Mutational analysis of a nanobody against ribosomal protein uL24

The target was bacterial large ribosomal subunit protein uL24: MHIKRNDQVVVISGDDKGKRGRVLKVFPARQRVIVEGVNFIKRHTRPSQKNQQGGIIEKEAPIHVSNVMLISPGHDAPTRVSTKVLEGDDKQSRRRVRYSKKFDEIIPSGE

The starting nanobody, numbered sequentially along its chain, was: QVQLVESGGGLVQAGGSLRLSCAASGFTVSDANNYWYRQAPGKEREWVAAIKRDDSGTRYADSVKGRFTISRDNAKNTVYLQMNSLKPEDTAVYYCNVLINLSVIRLRQYWGQGTQVTVSA

Computed backbone of the complex, before any changes:
Amino acid sequence: MHIKRNDQVVVISGDDKGKRGRVLKVFPARQRVIVEGVNFIKRHTRPSQKNQQGGIIEKEAPIHVSNVMLISPGHDAPTRVSTKVLEGDDKQSRRRVRYSKKFDEIIPSGE
Amino acid sequence: QVQLVESGGGLVQAGGSLRLSCAASGFTVSDANNYWYRQAPGKEREWVAAIKRDDSGTRYADSVKGRFTISRDNAKNTVYLQMNSLKPEDTAVYYCNVLINLSVIRLRQYWGQGTQVTVSA
């Protein structure tokens, strides 16, 4: 999964198409993310000893990563990304980075 | 050994122009993607412009589009940033950057030391 917490993304399909938001949470096993301001649902809070009436709240629900695209921080535009290995100057340090072929750049970590 | 050396910075009045140079050694500038970044005091480094390897294109940040032009001179192995209509908010240290593809999945990144550009009101 190429989407990380704190990434900016745009919704590319569904009812929220065109909306942009920050990734609040990622669920790698389910390939889902929660995006700020996207996919609001109403939740009925259960009656409890503290709140016997319950209530209705709206909050962002998870959406599948296939419905979003990363927004390049440097270009402020959508891009697909792939994983590449960045070698350090000493040739012994290596780390995985996200790479945009569209912009030919390394995407910085969202965190 | 790859080295990038920026030059051409300085003090200029708003509305003026400067041309930055990034002299490269240890690789051929047309074989790599070349970039300009800048960093103003107290701010994060931001991308400014890119020129893709070979002749496949150029791109610019919205804040500089229409005012800045990236180019390269393959004979001098040098990348340029022509900066016109300069504004005080363009004040920053400008860095040359290159990404080199070592293989299909491996990259190496190099930075220059930076050159100061100061735009007075």

All structures and effects on binding were computed, not measured.

Round 1 changed the binder's Y to E at position 35, L to Q at position 107 and Y to M at position 110. The set was predicted to be tolerated, without gain, and the starting design remained the baseline. In CDR3, Q107 kept the backbone hydrogen bonds to target V85 and E87 but lost leucine's packing against L86 and I106. In CDR1, E35 bonded to target H75 instead of D104 and lay near the like charge of E105.

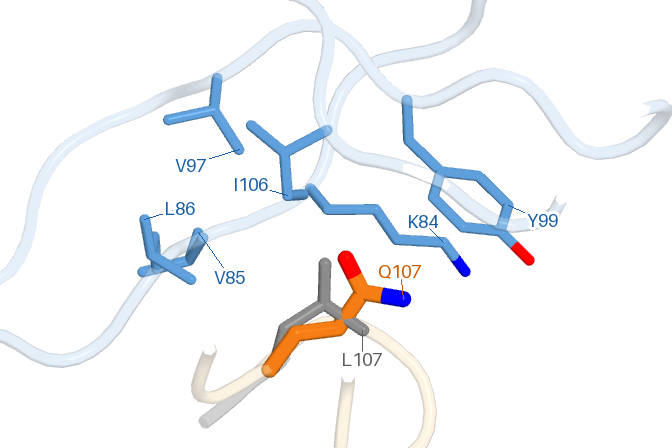
L to Q at position 107 near target K84, L86 and Y99, with the old side chain gray, the new orange and target residues blue. Each close-up shows one of several predicted models, with close polar atoms joined by dashes; a bond that most other predictions lack is treated as absent in the text.

Round 2, Y to R at position 35 and R to H at position 106, was predicted to be advantageous and became the baseline. Binder R35 preserved the bond to the target's D104 backbone, while H106 traded a salt bridge with target E87 for packing against V85. Binder N33 and L99 gained contacts with target D104, possibly offsetting that loss.

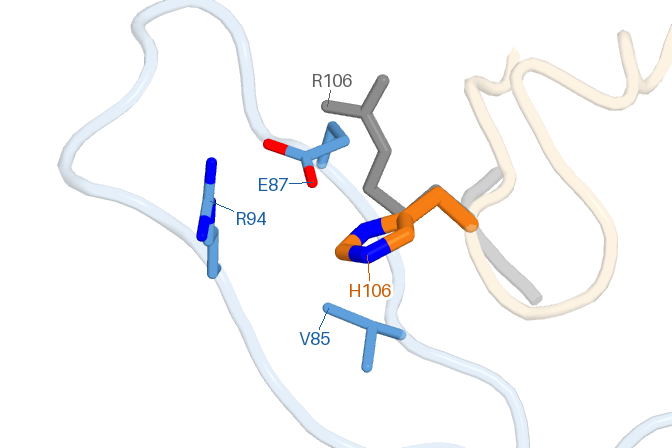
R to H at position 106 beside target V85, E87 and R94.

Round 3 combined H to E at position 106 with L to Y at position 107, and a far weaker binder was expected. No reliable binding mode emerged. Tyrosine may have been too bulky for leucine's place against target K84 and Y99.

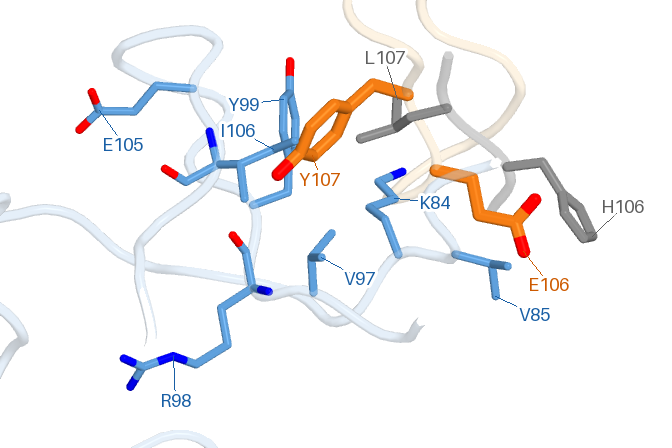
L to Y at position 107 and H to E at position 106, overlaid on the baseline near target K84, V85 and Y99.

In round 4, N to Q at position 33, R to N at position 35, I to T at position 105 and L to I at position 107 were predicted to be neutral together and were not kept. Binder N35 lost hold of the target, but T105 and I107 maintained backbone pairing with its strand, and I107 supplied hydrophobic contact with target L86 and I106.

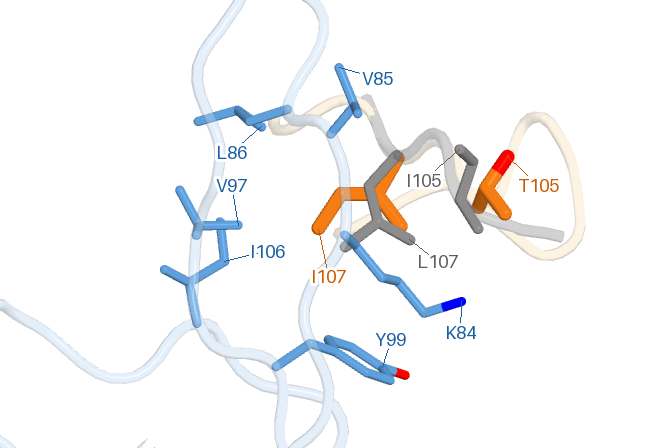
L to I at position 107 and I to T at position 105 along target K84, V85 and L86.

Round 5 introduced N to L at position 33, I to Y at position 105 and R to P at position 108, a set predicted to be severely damaging. The complex could not be modelled confidently. Leucine cannot reproduce asparagine's side-chain hydrogen bonding near target D104, and proline may have distorted CDR3.

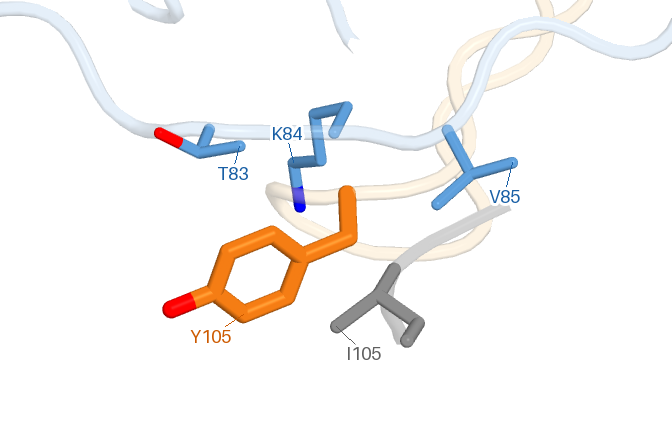
I to Y at position 105, overlaid on the baseline near target T83, K84 and V85.

Round 6, R to Y at position 35 and L to P at position 99, was expected to give a weaker binder. Binder Y35 still bonded to the target backbone, whereas P99 lost leucine's packing against target Y99, D104, E105 and I106, the likelier cause.

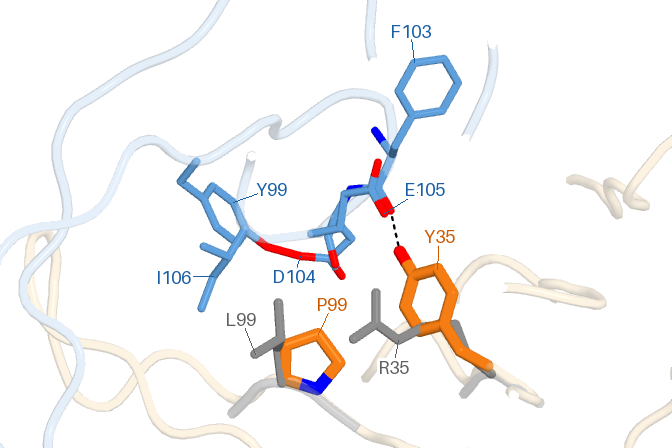
R to Y at position 35 and L to P at position 99 near target Y99, F103 and D104.

Round 7 tested N to K at position 33, L to H at position 99 and H to R at position 106, and was predicted to be damaging. The binder's more polar H99 packed only against target I106. Binder R106 regained its salt bridge with target E87, but the nearby positive charge of R94 may have opposed it.

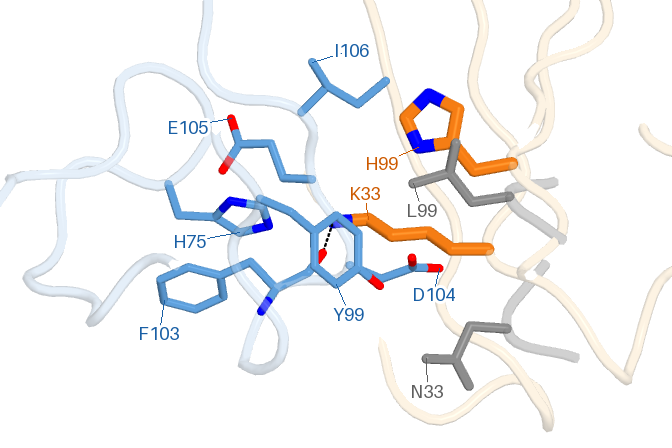
L to H at position 99 and N to K at position 33 near target H75, D104 and I106.

With V to I at position 104, L to R at position 107 and R to K at position 108, the round 8 variant was expected to be a much weaker binder. Its placement was uncertain, although arginine plausibly suited the largely hydrophobic site of binder L107 poorly.

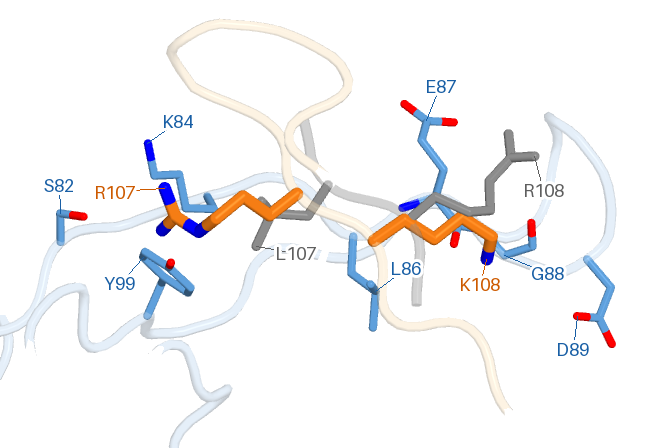
L to R at position 107 and R to K at position 108, overlaid on the baseline near target K84, L86 and E87.

Round 9 made L to P at position 99, L to R at position 107 and Q to K at position 109, and was predicted to be highly damaging. No dependable structure was obtained, perhaps because both binder leucines that had rested against target Y99 were gone.

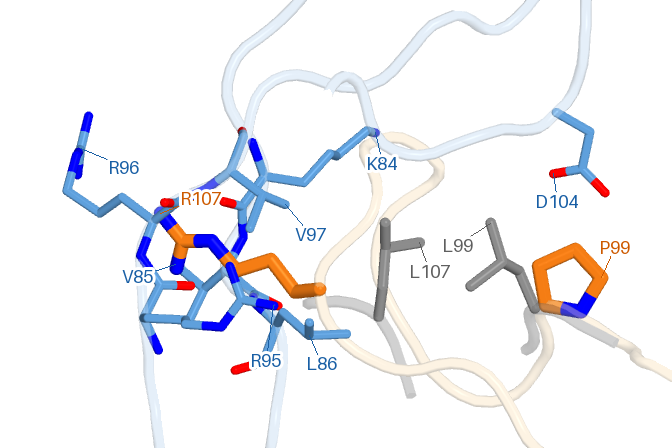
L to R at position 107 and L to P at position 99, overlaid on the baseline near target K84, L86 and D104.

In round 10, N to R at position 33, H to T at position 106 and Q to V at position 109 were predicted to be tolerated, leaving the baseline unchanged. Binder R33 formed a salt bridge with target D104 and a hydrogen bond with Y99. Reduced packing at binder positions 99 and 106 may have cancelled these gains.

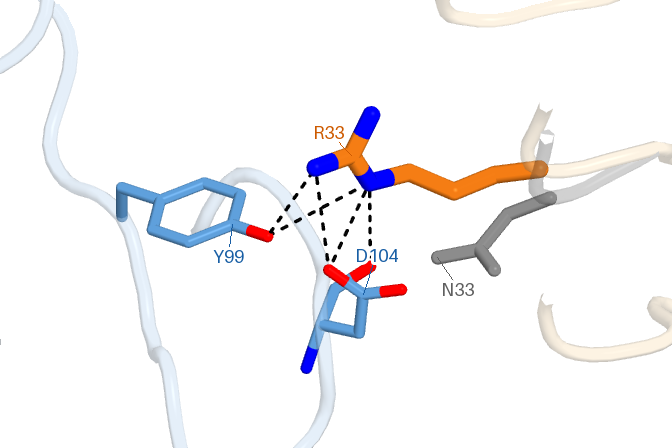
N to R at position 33 beside target Y99 and D104, with the old binder overlaid on the new pose.

Round 11 combined L to R at position 99, I to F at position 105, L to M at position 107 and R to E at position 108. A far weaker binder was expected, and its contacts could not be assigned. In the baseline geometry, binder E108 would have faced the like charge of target E87.

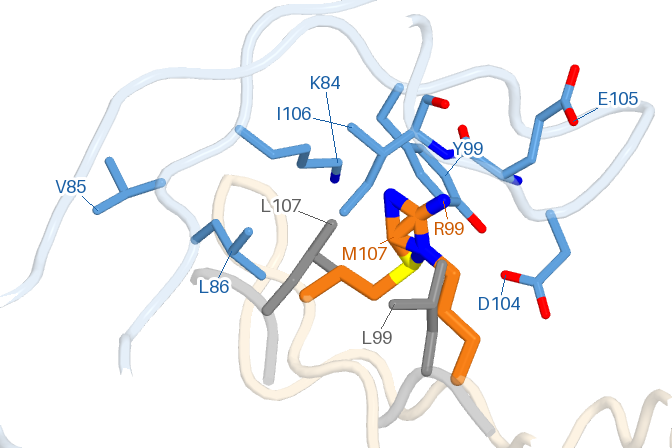
L to R at position 99 and L to M at position 107, overlaid on the baseline near target L86, Y99 and I106.

Round 12, L to R at position 99, V to W at position 104 and R to T at position 108, was predicted to be strongly damaging. Without a credible complex the cause stayed open, though arginine may have fitted poorly against target Y99 and I106.

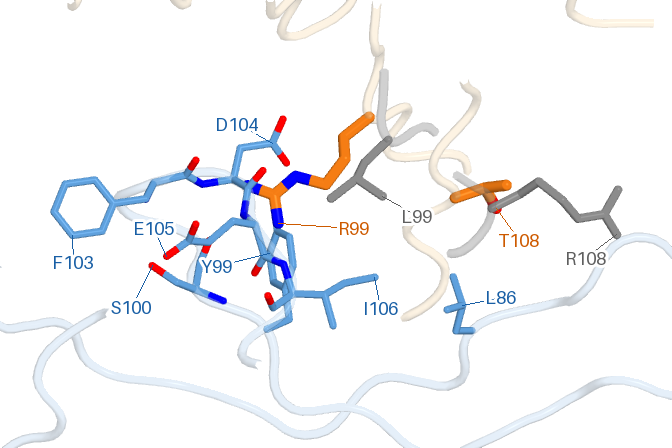
L to R at position 99 and R to T at position 108, overlaid on the baseline near target L86, Y99 and I106.

Round 13 changed R to N at position 35, L to F at position 99, I to Y at position 105 and R to K at position 108, and was expected to yield a weaker binder. Binder F99 reached the same target residues as leucine. The cost may have arisen where binder N35 lost the bond to target D104, or where binder R53 approached the positive target K101.

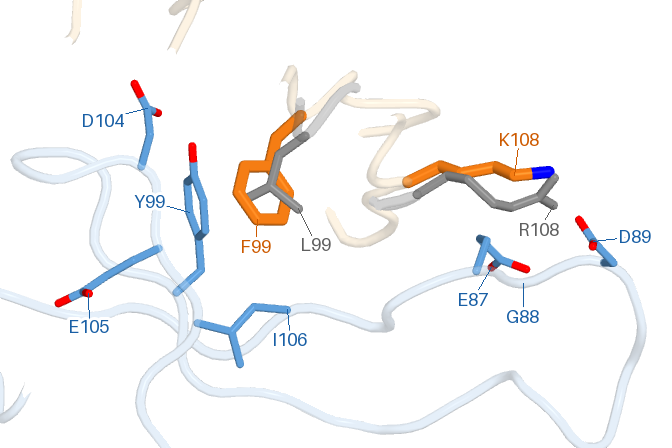
L to F at position 99 and R to K at position 108 near target E87, D89 and Y99.

In round 14, L to V at position 99, L to K at position 102 and I to V at position 105 were predicted to be damaging. The binder's shorter V99 only grazed target Y99 and I106, and its K102 scarcely reached target E87, suggesting that lost packing was responsible.

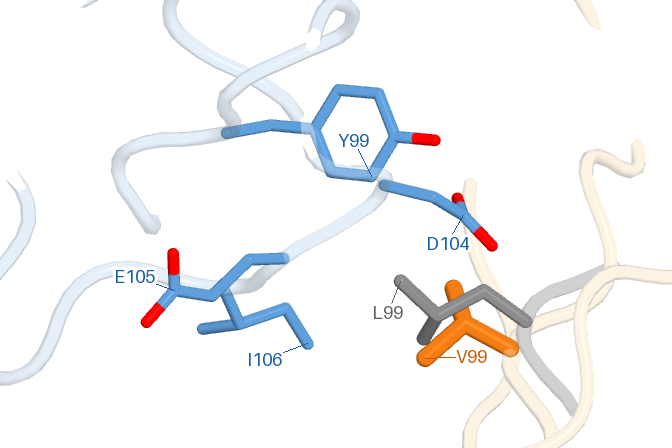
L to V at position 99 facing target Y99, D104, E105 and I106.

Round 15 introduced N to T at position 33, K to R at position 52, V to D at position 104 and I to T at position 105. The set was predicted to be advantageous and was carried forward. Binder T33 kept the hydrogen bond to target D104, and R52 in CDR2 reached the target's K102 backbone, whereas lysine had made no lasting contact. Binder R53 gained a salt bridge with target D104, and N101 a hydrogen bond with target K84. This wider polar network probably helped, although no mutation was isolated.

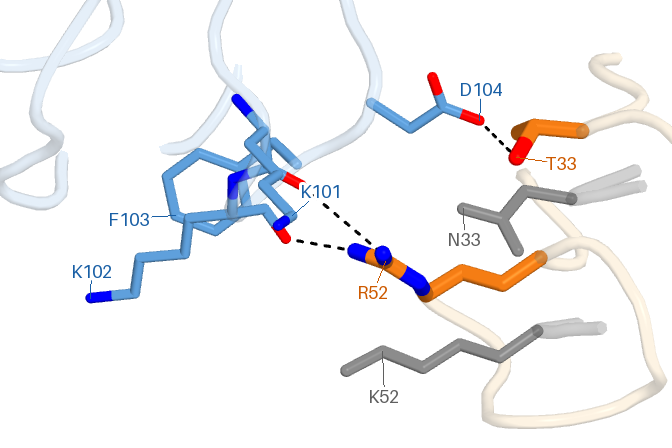
N to T at position 33 and K to R at position 52 near target K102, F103 and D104.

Round 16, N to S at position 34, R to M at position 59 and Q to M at position 109, was expected to give a stronger binder and became the baseline. Binder M109 packed against target I106, which glutamine had only brushed, plausibly extending the hydrophobic contact. Binder M59 stayed against target H75 without arginine's hydrogen bond, and S34 made no persistent contact.

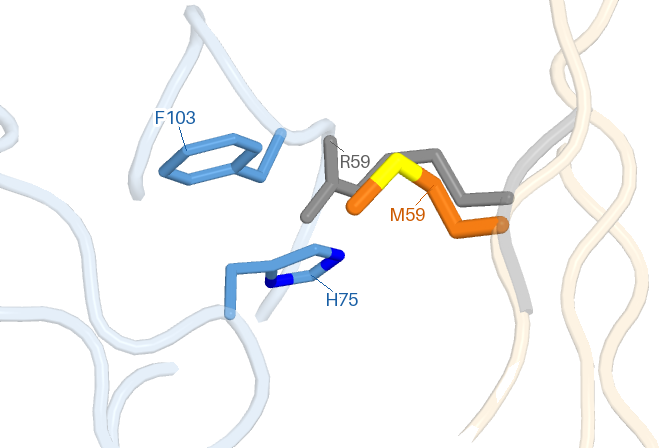
R to M at position 59 beside target H75 and F103.

Round 17 tested R to A at position 35, L to I at position 99, L to V at position 107 and R to Y at position 108, and was predicted to be severely damaging. Binder A35 lost the bonds to the target's F103 and D104 backbone, I99 no longer reached target E105, and V107 fell short of target I106. The losses probably compounded.

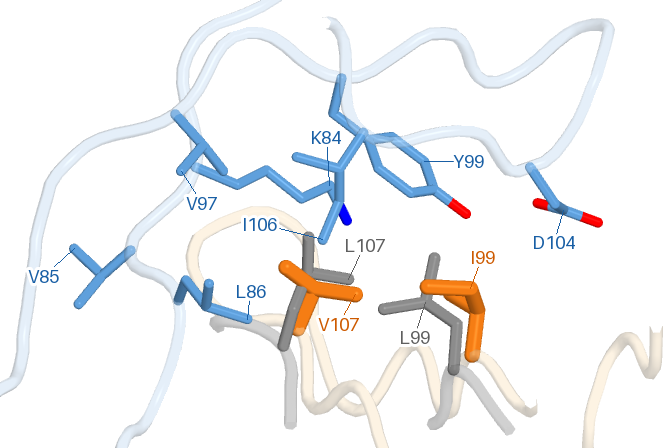
L to V at position 107 and L to I at position 99 near target L86, Y99 and I106.

The best design, carrying the mutations of rounds 2, 15 and 16, was expected to be a far stronger binder than the start, with an interface modelled at moderate confidence: QVQLVESGGGLVQAGGSLRLSCAASGFTVSDATSRWYRQAPGKEREWVAAIRRDDSGTMYADSVKGRFTISRDNAKNTVYLQMNSLKPEDTAVYYCNVLINLSDTHLRMYWGQGTQVTVSA

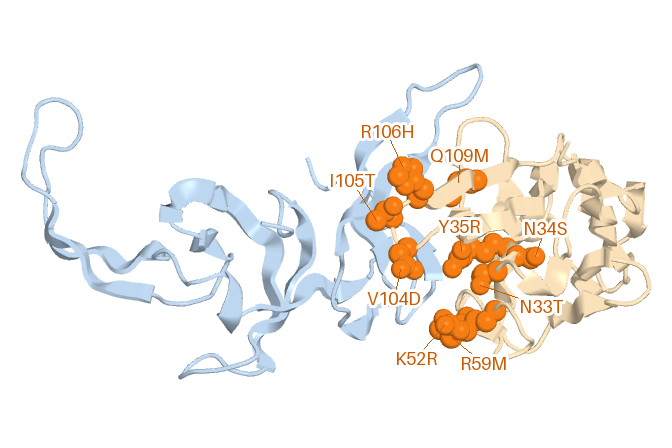
The final complex, with the target pale blue, the binder pale orange and mutated side chains as orange spheres.

Overall, the predictions favored a CDR3 that paired its backbone at positions 105 and 107 with target V85 and E87, and covered the patch around target Y99 and I106 with binder L99, L107 and M109. They also favored hydrogen-bond donors and positive charge facing target K102 to D104, supplied by binder T33, R35, R52, R53 and N101. Binder M59 rested against target H75, and H106 and R108 against target E87.

Because mutations always came in groups, the substitutions to avoid could only be inferred. Every variant that replaced binder L99 or R108 was predicted to bind more weakly, even with a similar side chain. At position 107, isoleucine and glutamine appeared in tolerated sets, whereas tyrosine, arginine, methionine and valine appeared only in severely damaging ones. The predictions therefore favored keeping both leucines and R108, and avoiding proline at positions 99 and 108 and aromatic residues at position 105.